# Designing a minibinder against a Bacillus phage protein

Target, a phage protein from Bacillus: MDILGLDPRALATLGALEYTNRRNKLIEDSEKNIYECKEIKEILQSLPKEKQIEVLENQAHFEAVAKMIEQNNLILLEQMKALQLIQK

Starting minibinder: NKLEELFEGFKEELKELKEEAKKGKLSPEEAEDELLYIMFQFLVAADVEYKKGDIEDKKEFRKEHKKMSKEMMEEYEEFMEELKQ

Here is the predicted structure of the unmutated complex.
Amino acid sequence: MDILGLDPRALATLGALEYTNRRNKLIEDSEKNIYECKEIKEILQSLPKEKQIEVLENQAHFEAVAKMIEQNNLILLEQMKALQLIQK
Amino acid sequence: NKLEELFEGFKEELKELKEEAKKGKLSPEEAEDELLYIMFQFLVAADVEYKKGDIEDKKEFRKEHKKMSKEMMEEYEEFMEELKQ
């Protein structure tokens, strides 16, 4: 209750979990020749397989950070609503 | 194998955490924080091991890791429900 947003430990765990799940899905999808769009497919297929995996891992990291920010913003919104209820 | 060792370590720490919570030594908030920490430790340690293997090991590793991550999330949800009483 002494902190705005999510506790840093919760953010780190959320991030690690989201990264792991997203990385595994992206790599599994690429092994099945499934991509989010044609442009991404063409870019990745121009690279050696190991580089394709690196790009997908980097994508998963960025998406995990975005998810951490999204969840933190949801908690902040809830905390702000609770404060307004008290002030009215 | 190493992934199994890491997951058994997580399950042992979870068992100890449940015992401490049952004794009232941890508030629900403290118990959730500790649970999130041991989940984080497993996920990071598993990632380190993943990056050491060859490609054939990596496919089997990902399959087992996905199964263990599902079990871990089920344990998390069960524990959070228990904390609600």

All structures and effects on binding described here were computed, not measured in an experiment.

## Trial 1: I55L

There was reason to expect that I to L at position 55 made binding stronger than in the starting design. On the binder's third helix, I55 had made no steady target contact, whereas L55 packed against target K49, E50 and I53. Leucine branches farther from the backbone, which may have helped it reach them. This variant became the baseline, the best design so far.

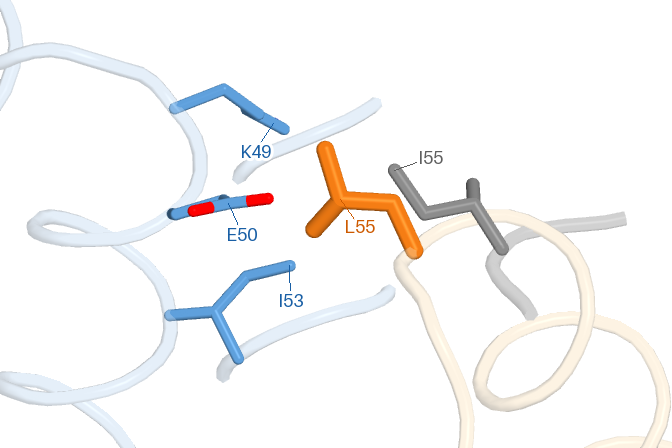
I55L near target K49, E50 and I53, with the old side chain gray, the new one orange and target residues blue. In every panel, a dashed line is a polar contact in that particular model; only those that persist from model to model count as bonds in the text.

## Trial 2: D33E, Y50W, S69F

With D to E at position 33, Y to W at 50 and S to F at 69, the predicted interaction kept roughly the baseline's strength. Binder E33 lost aspartate's salt bridge to target R9 and remained near the like-charged D7. Binder W50 preserved a hydrogen bond to target E57, while F69 added packing on target L17 and N21. Gains and losses may have cancelled, and the baseline stood.

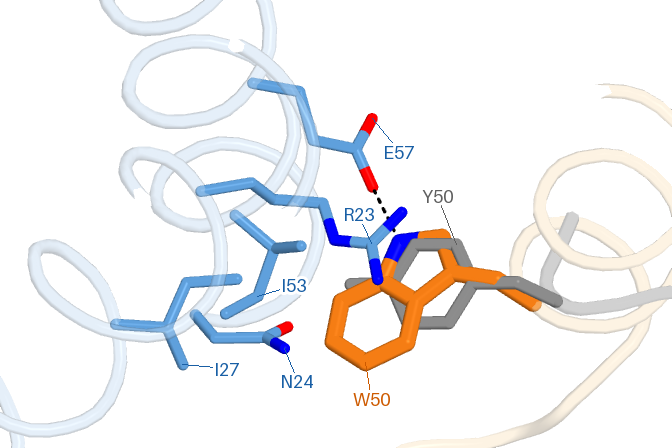
Y50W with target R23, I27 and E57.

## Trial 3: Y50R

In the variant with Y to R at position 50, the modelled interaction was weakened. Tyrosine, on the binder's second helix, had packed on target R23 and E57 and hydrogen-bonded to the latter. Arginine formed a salt bridge with E57 but brought positive charge beside R23, which lost its bridge to binder D47. Repulsion probably outweighed the new pairing, and the substitution was dropped.

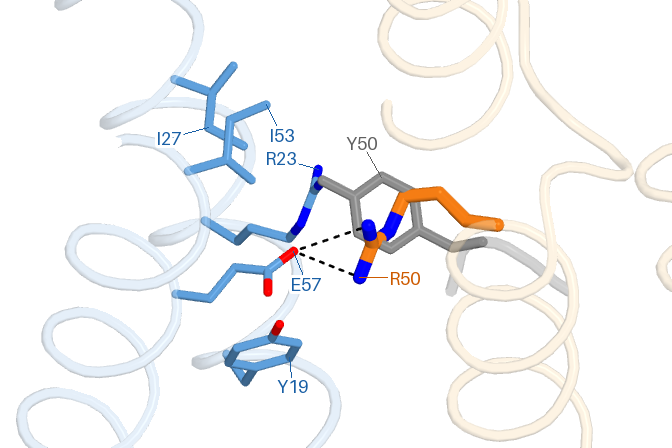
Y50R with target R23 and E57.

## Trial 4: Y37N, Y50I, K58E

Predicted affinity decreased with Y to N at position 37, Y to I at 50 and K to E at 58. Binder N37 lost tyrosine's packing on target R9, and I50 only grazed target R23. Binder position 58 switched its salt bridge from target E57 to R23, while binder D47 lost its own bridge to R23. Any of these changes could have contributed, and none was kept.

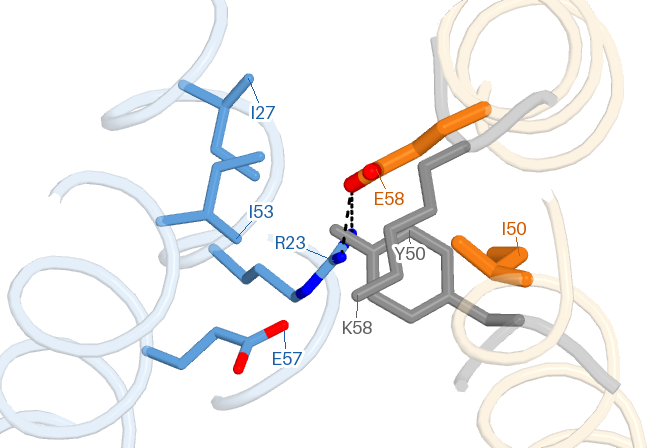
Y50I and K58E with target R23 and E57.

## Trial 5: L36N, F40Y, D57E

In silico, affinity improved over the baseline with L to N at position 36, F to Y at 40 and D to E at 57. Binder N36 retained leucine's contacts with target A10 and T13 but not R9. Binder Y40 added target T13 to the ring's packing on A12 and A16. The binder's residue 57 made no steady contact in either form. These small shifts did not single out a cause, and all three entered the baseline.

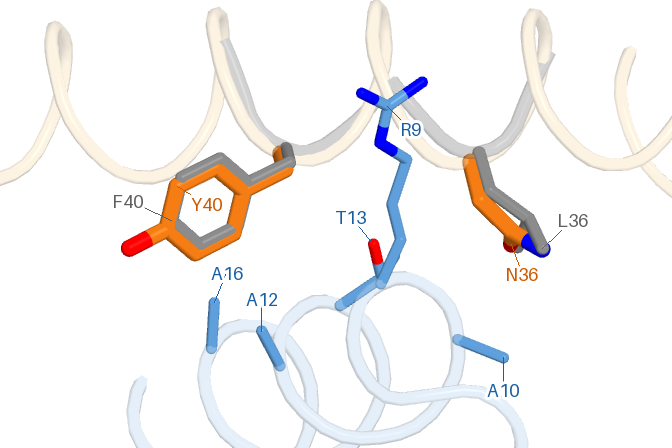
L36N and F40Y with target R9, A10, A12, T13 and A16.

## Trial 6: Y50F

Y to F at position 50 was expected to make binding weaker. The ring still packed on target R23 and now met I27, but without its hydroxyl it could not hydrogen-bond to target E57. Binder K58 also lost its salt bridge to that glutamate. Since tryptophan had kept the bond, the site seemed to prefer an uncharged ring with a hydrogen-bond donor. Y50 stayed.

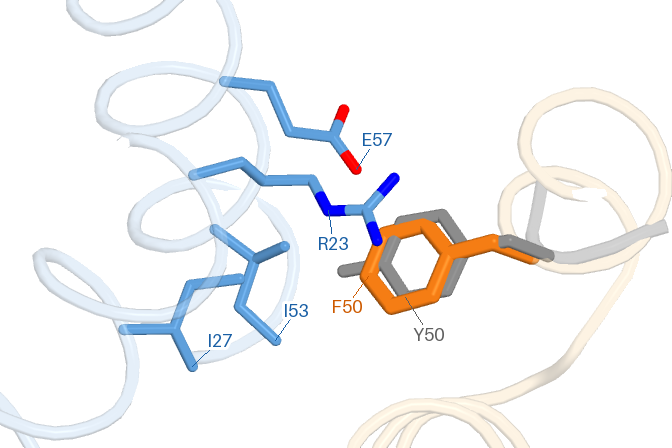
Y50F with target R23, I27 and E57.

## Trial 7: Y37N, Y40Q, L43F

With Y to N at position 37, Y to Q at 40 and L to F at 43, the computed interaction lost a great deal of strength. Binder N37 scarcely reached target R9. Binder Q40 hydrogen-bonded to the backbone of target A12 but gave up packing on T13 and A16, while F43 kept leucine's partners. Binder N36 also lost its packing on target A10 and T13. Thinner coverage of this helix was a plausible cause, and the baseline was retained.

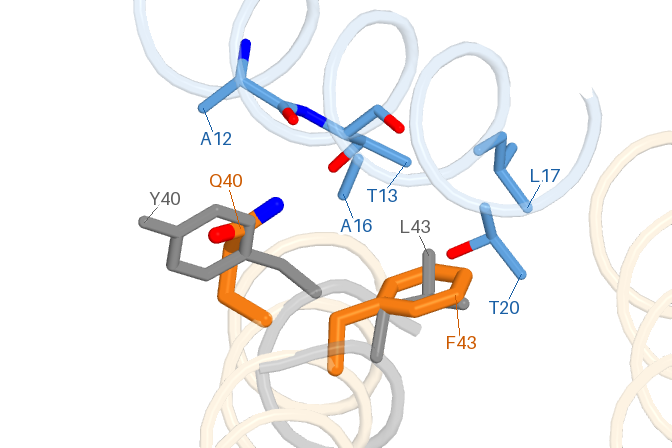
L43F and Y40Q with target A12, T13, A16 and L17.

## Trial 8: K58Y

In the variant with K to Y at position 58, the predicted interaction was greatly weakened. Lysine's salt bridge to target E57 gave way to packing on I53. Binder Y50 lost its hydrogen bond to the same glutamate, and D47 lost its contacts with target Y19. The lysine apparently supported a wider polar network, so it was kept.

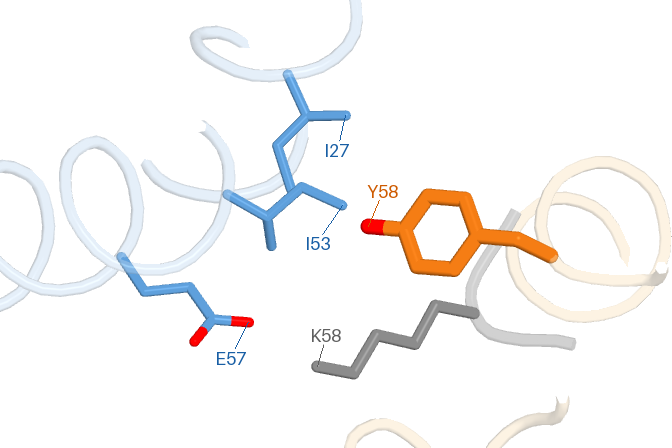
K58Y with target I27, I53 and E57.

## Trial 9: D33S

Predicted affinity increased with D to S at position 33. The binder's aspartate had formed a salt bridge with target R9 but sat near the negative D7. Serine hydrogen-bonded to R9, and neighbouring binder E34 took over the salt bridge. The design probably benefited from shedding repulsion while still holding the arginine. S33 joined the baseline.

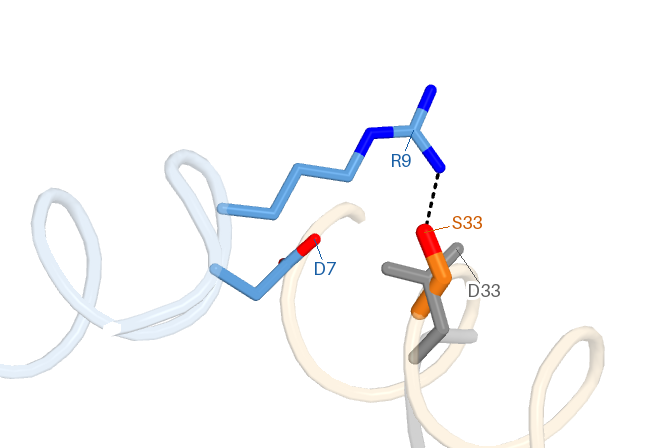
D33S with target D7 and R9.

## Trial 10: E20A, H65Q, K67E

In silico, E to A at position 20, H to Q at 65 and K to E at 67 together improved affinity. Binder Q65 kept histidine's packing on target T20 and added a hydrogen bond to R23. Binder positions 20 and 67 had no steady target contact before or after. The new bond was a plausible contributor, though it was not tested alone. All three were carried forward.

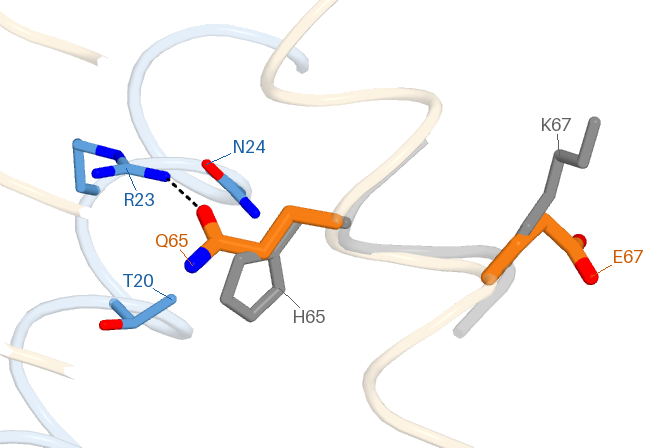
H65Q and K67E, with target T20, R23 and N24.

## Trial 11: L55N

There was reason to expect that L to N at position 55 left binding about as strong. Leucine had packed on target K49 and E50 in this baseline, and asparagine packed on E50 and I53. The two have similar shapes, suggesting that reach mattered more here than hydrophobicity. L55 remained.

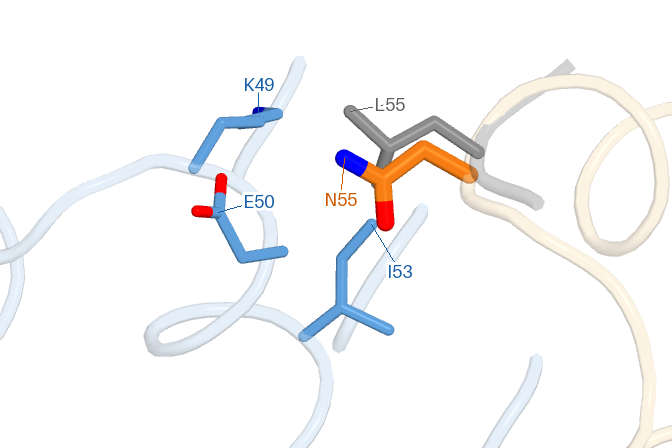
L55N with target K49, E50 and I53.

## Trial 12: Y40F, D47E, R62E

With Y to F at position 40, D to E at 47 and R to E at 62, the modelled interaction lost strength. Binder F40 no longer packed on target T13, while E47 kept aspartate's contacts with target Y19 and R23. Binder E62 forfeited arginine's salt bridge to target E31 and placed negative charge near E28. That reversal was the likeliest cause, but it was not isolated. The set was discarded.

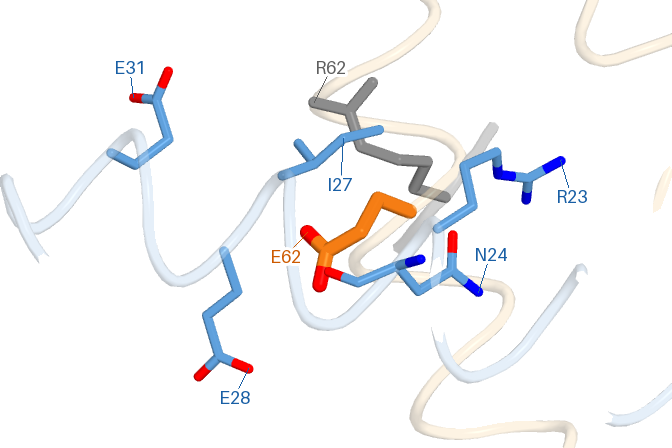
R62E with target N24, I27, E28 and E31.

## Trial 13: L43Y

In the variant with L to Y at position 43, the predicted interaction was weakened. Tyrosine kept leucine's packing on target A16 and L17 and added T20, so the contacts alone did not explain the decline. A bulky ring may have fitted poorly, as phenylalanine may have in trial 7. L43 was retained.

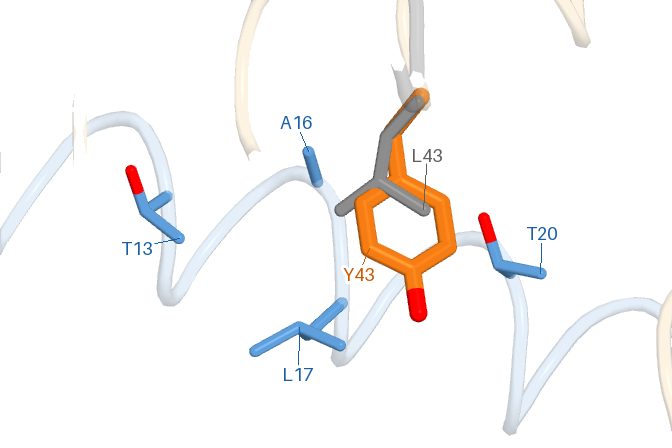
L43Y with target A16, L17 and T20.

## Trial 14: S33R, K51M, M72L

Computed affinity decreased sharply with S to R at position 33, K to M at 51 and M to L at 72. Binder R33 lost serine's hydrogen bonds to target R9 and only brushed D7 and R9. Binder M51 lost lysine's packing on target E57, whose salt bridge to K58 also disappeared. Binder residue 72 hardly touched target L17 in either form. Polar contacts at two separate sites had gone, perhaps explaining the large drop, and the baseline held.

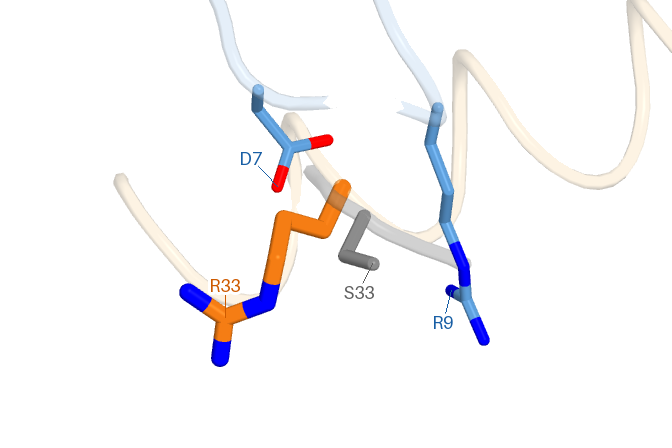
S33R with target D7 and R9.

## Trial 15: K84A

In silico, affinity with K to A at position 84 was on par with the baseline. Neither residue made steady target contact from this site near the binder's C-terminus, which fitted the lack of effect. The substitution was not adopted.

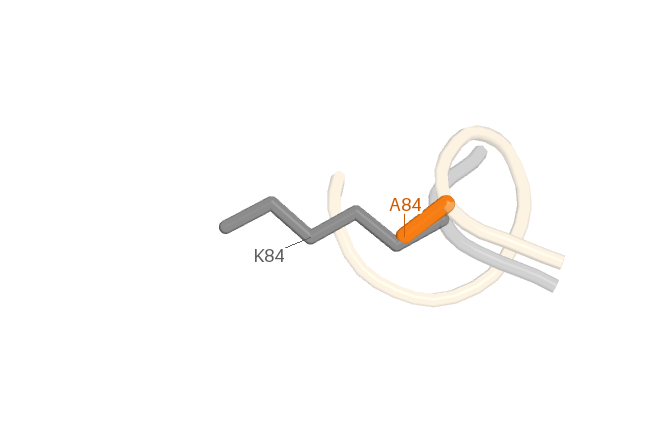
K84A, with no target residue close enough to be drawn.

## Trial 16: Y40F

Y to F at position 40 was expected to make binding neither stronger nor weaker. Both rings packed on target A12, T13 and A16, so the hydroxyl appeared dispensable. This suggested that the decline in trial 12 came from its other substitutions. Y40 stayed in the baseline.

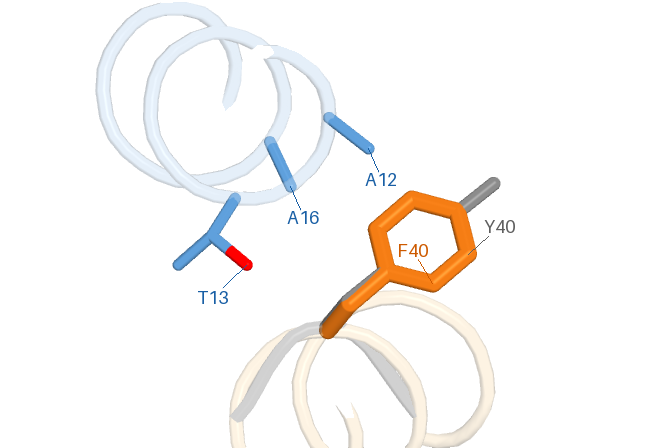
Y40F with target A12, T13 and A16.

## Trial 17: K58Y

With K to Y at position 58, now on the updated baseline, the predicted interaction lost much of its strength. Tyrosine gave up the salt bridge to target E57 and only skimmed I27 and I53, while binder D47 again lost target Y19. The repeat supported a role for lysine's charge and flexibility, and K58 was kept.

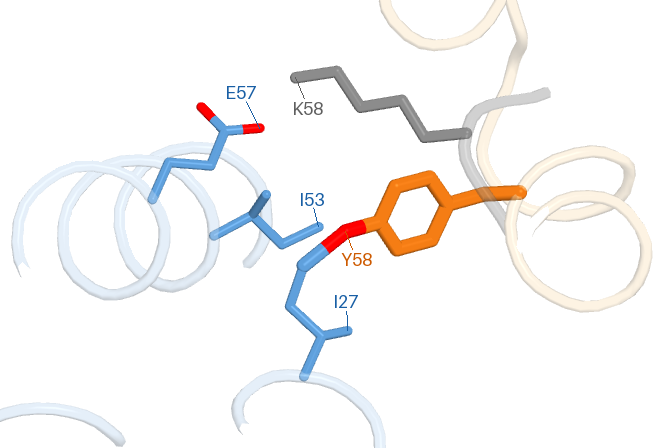
K58Y with target I27, I53 and E57.

## The best design and what the target wants

The best design came from trial 10 and carried E20A, D33S, L36N, F40Y, I55L, D57E, H65Q and K67E. It was predicted to bind far more strongly than the start, with a confidently modelled interface.

Final sequence: NKLEELFEGFKEELKELKEAAKKGKLSPEEAESELNYIMYQFLVAADVEYKKGDLEEKKEFRKEQKEMSKEMMEEYEEFMEELKQ

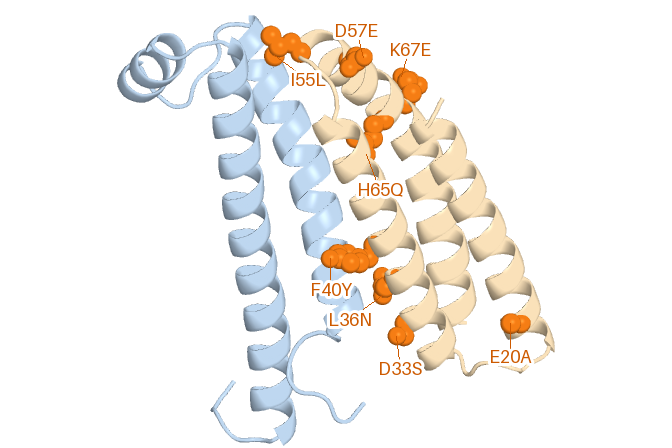
The final complex, with the target pale blue, the binder pale orange and side chains differing from the start as orange spheres.

Along the binder's second helix, the predictions favored a small, uncharged hydrogen-bonding residue at 33, with E34 and Y37 also engaging target R9. Against the target's A12 to L17 stretch, they favored either tyrosine or phenylalanine at binder position 40 and leucine over a ring at 43. Binder D47 linked target Y19 and R23, and position 50 suited an aromatic residue able to donate a hydrogen bond to target E57.

On the third helix, the predictions favored leucine or asparagine at 55 and, most clearly, lysine at 58 to pair with target E57. Binder R62 and K66 complemented target E31 and E28, and Q65 reached target R23, though none of these three was tested alone. The computed results argued against acidic residues at binder positions 33 and 62, arginine at 50, and trading the polar contacts around target E57 for packing alone.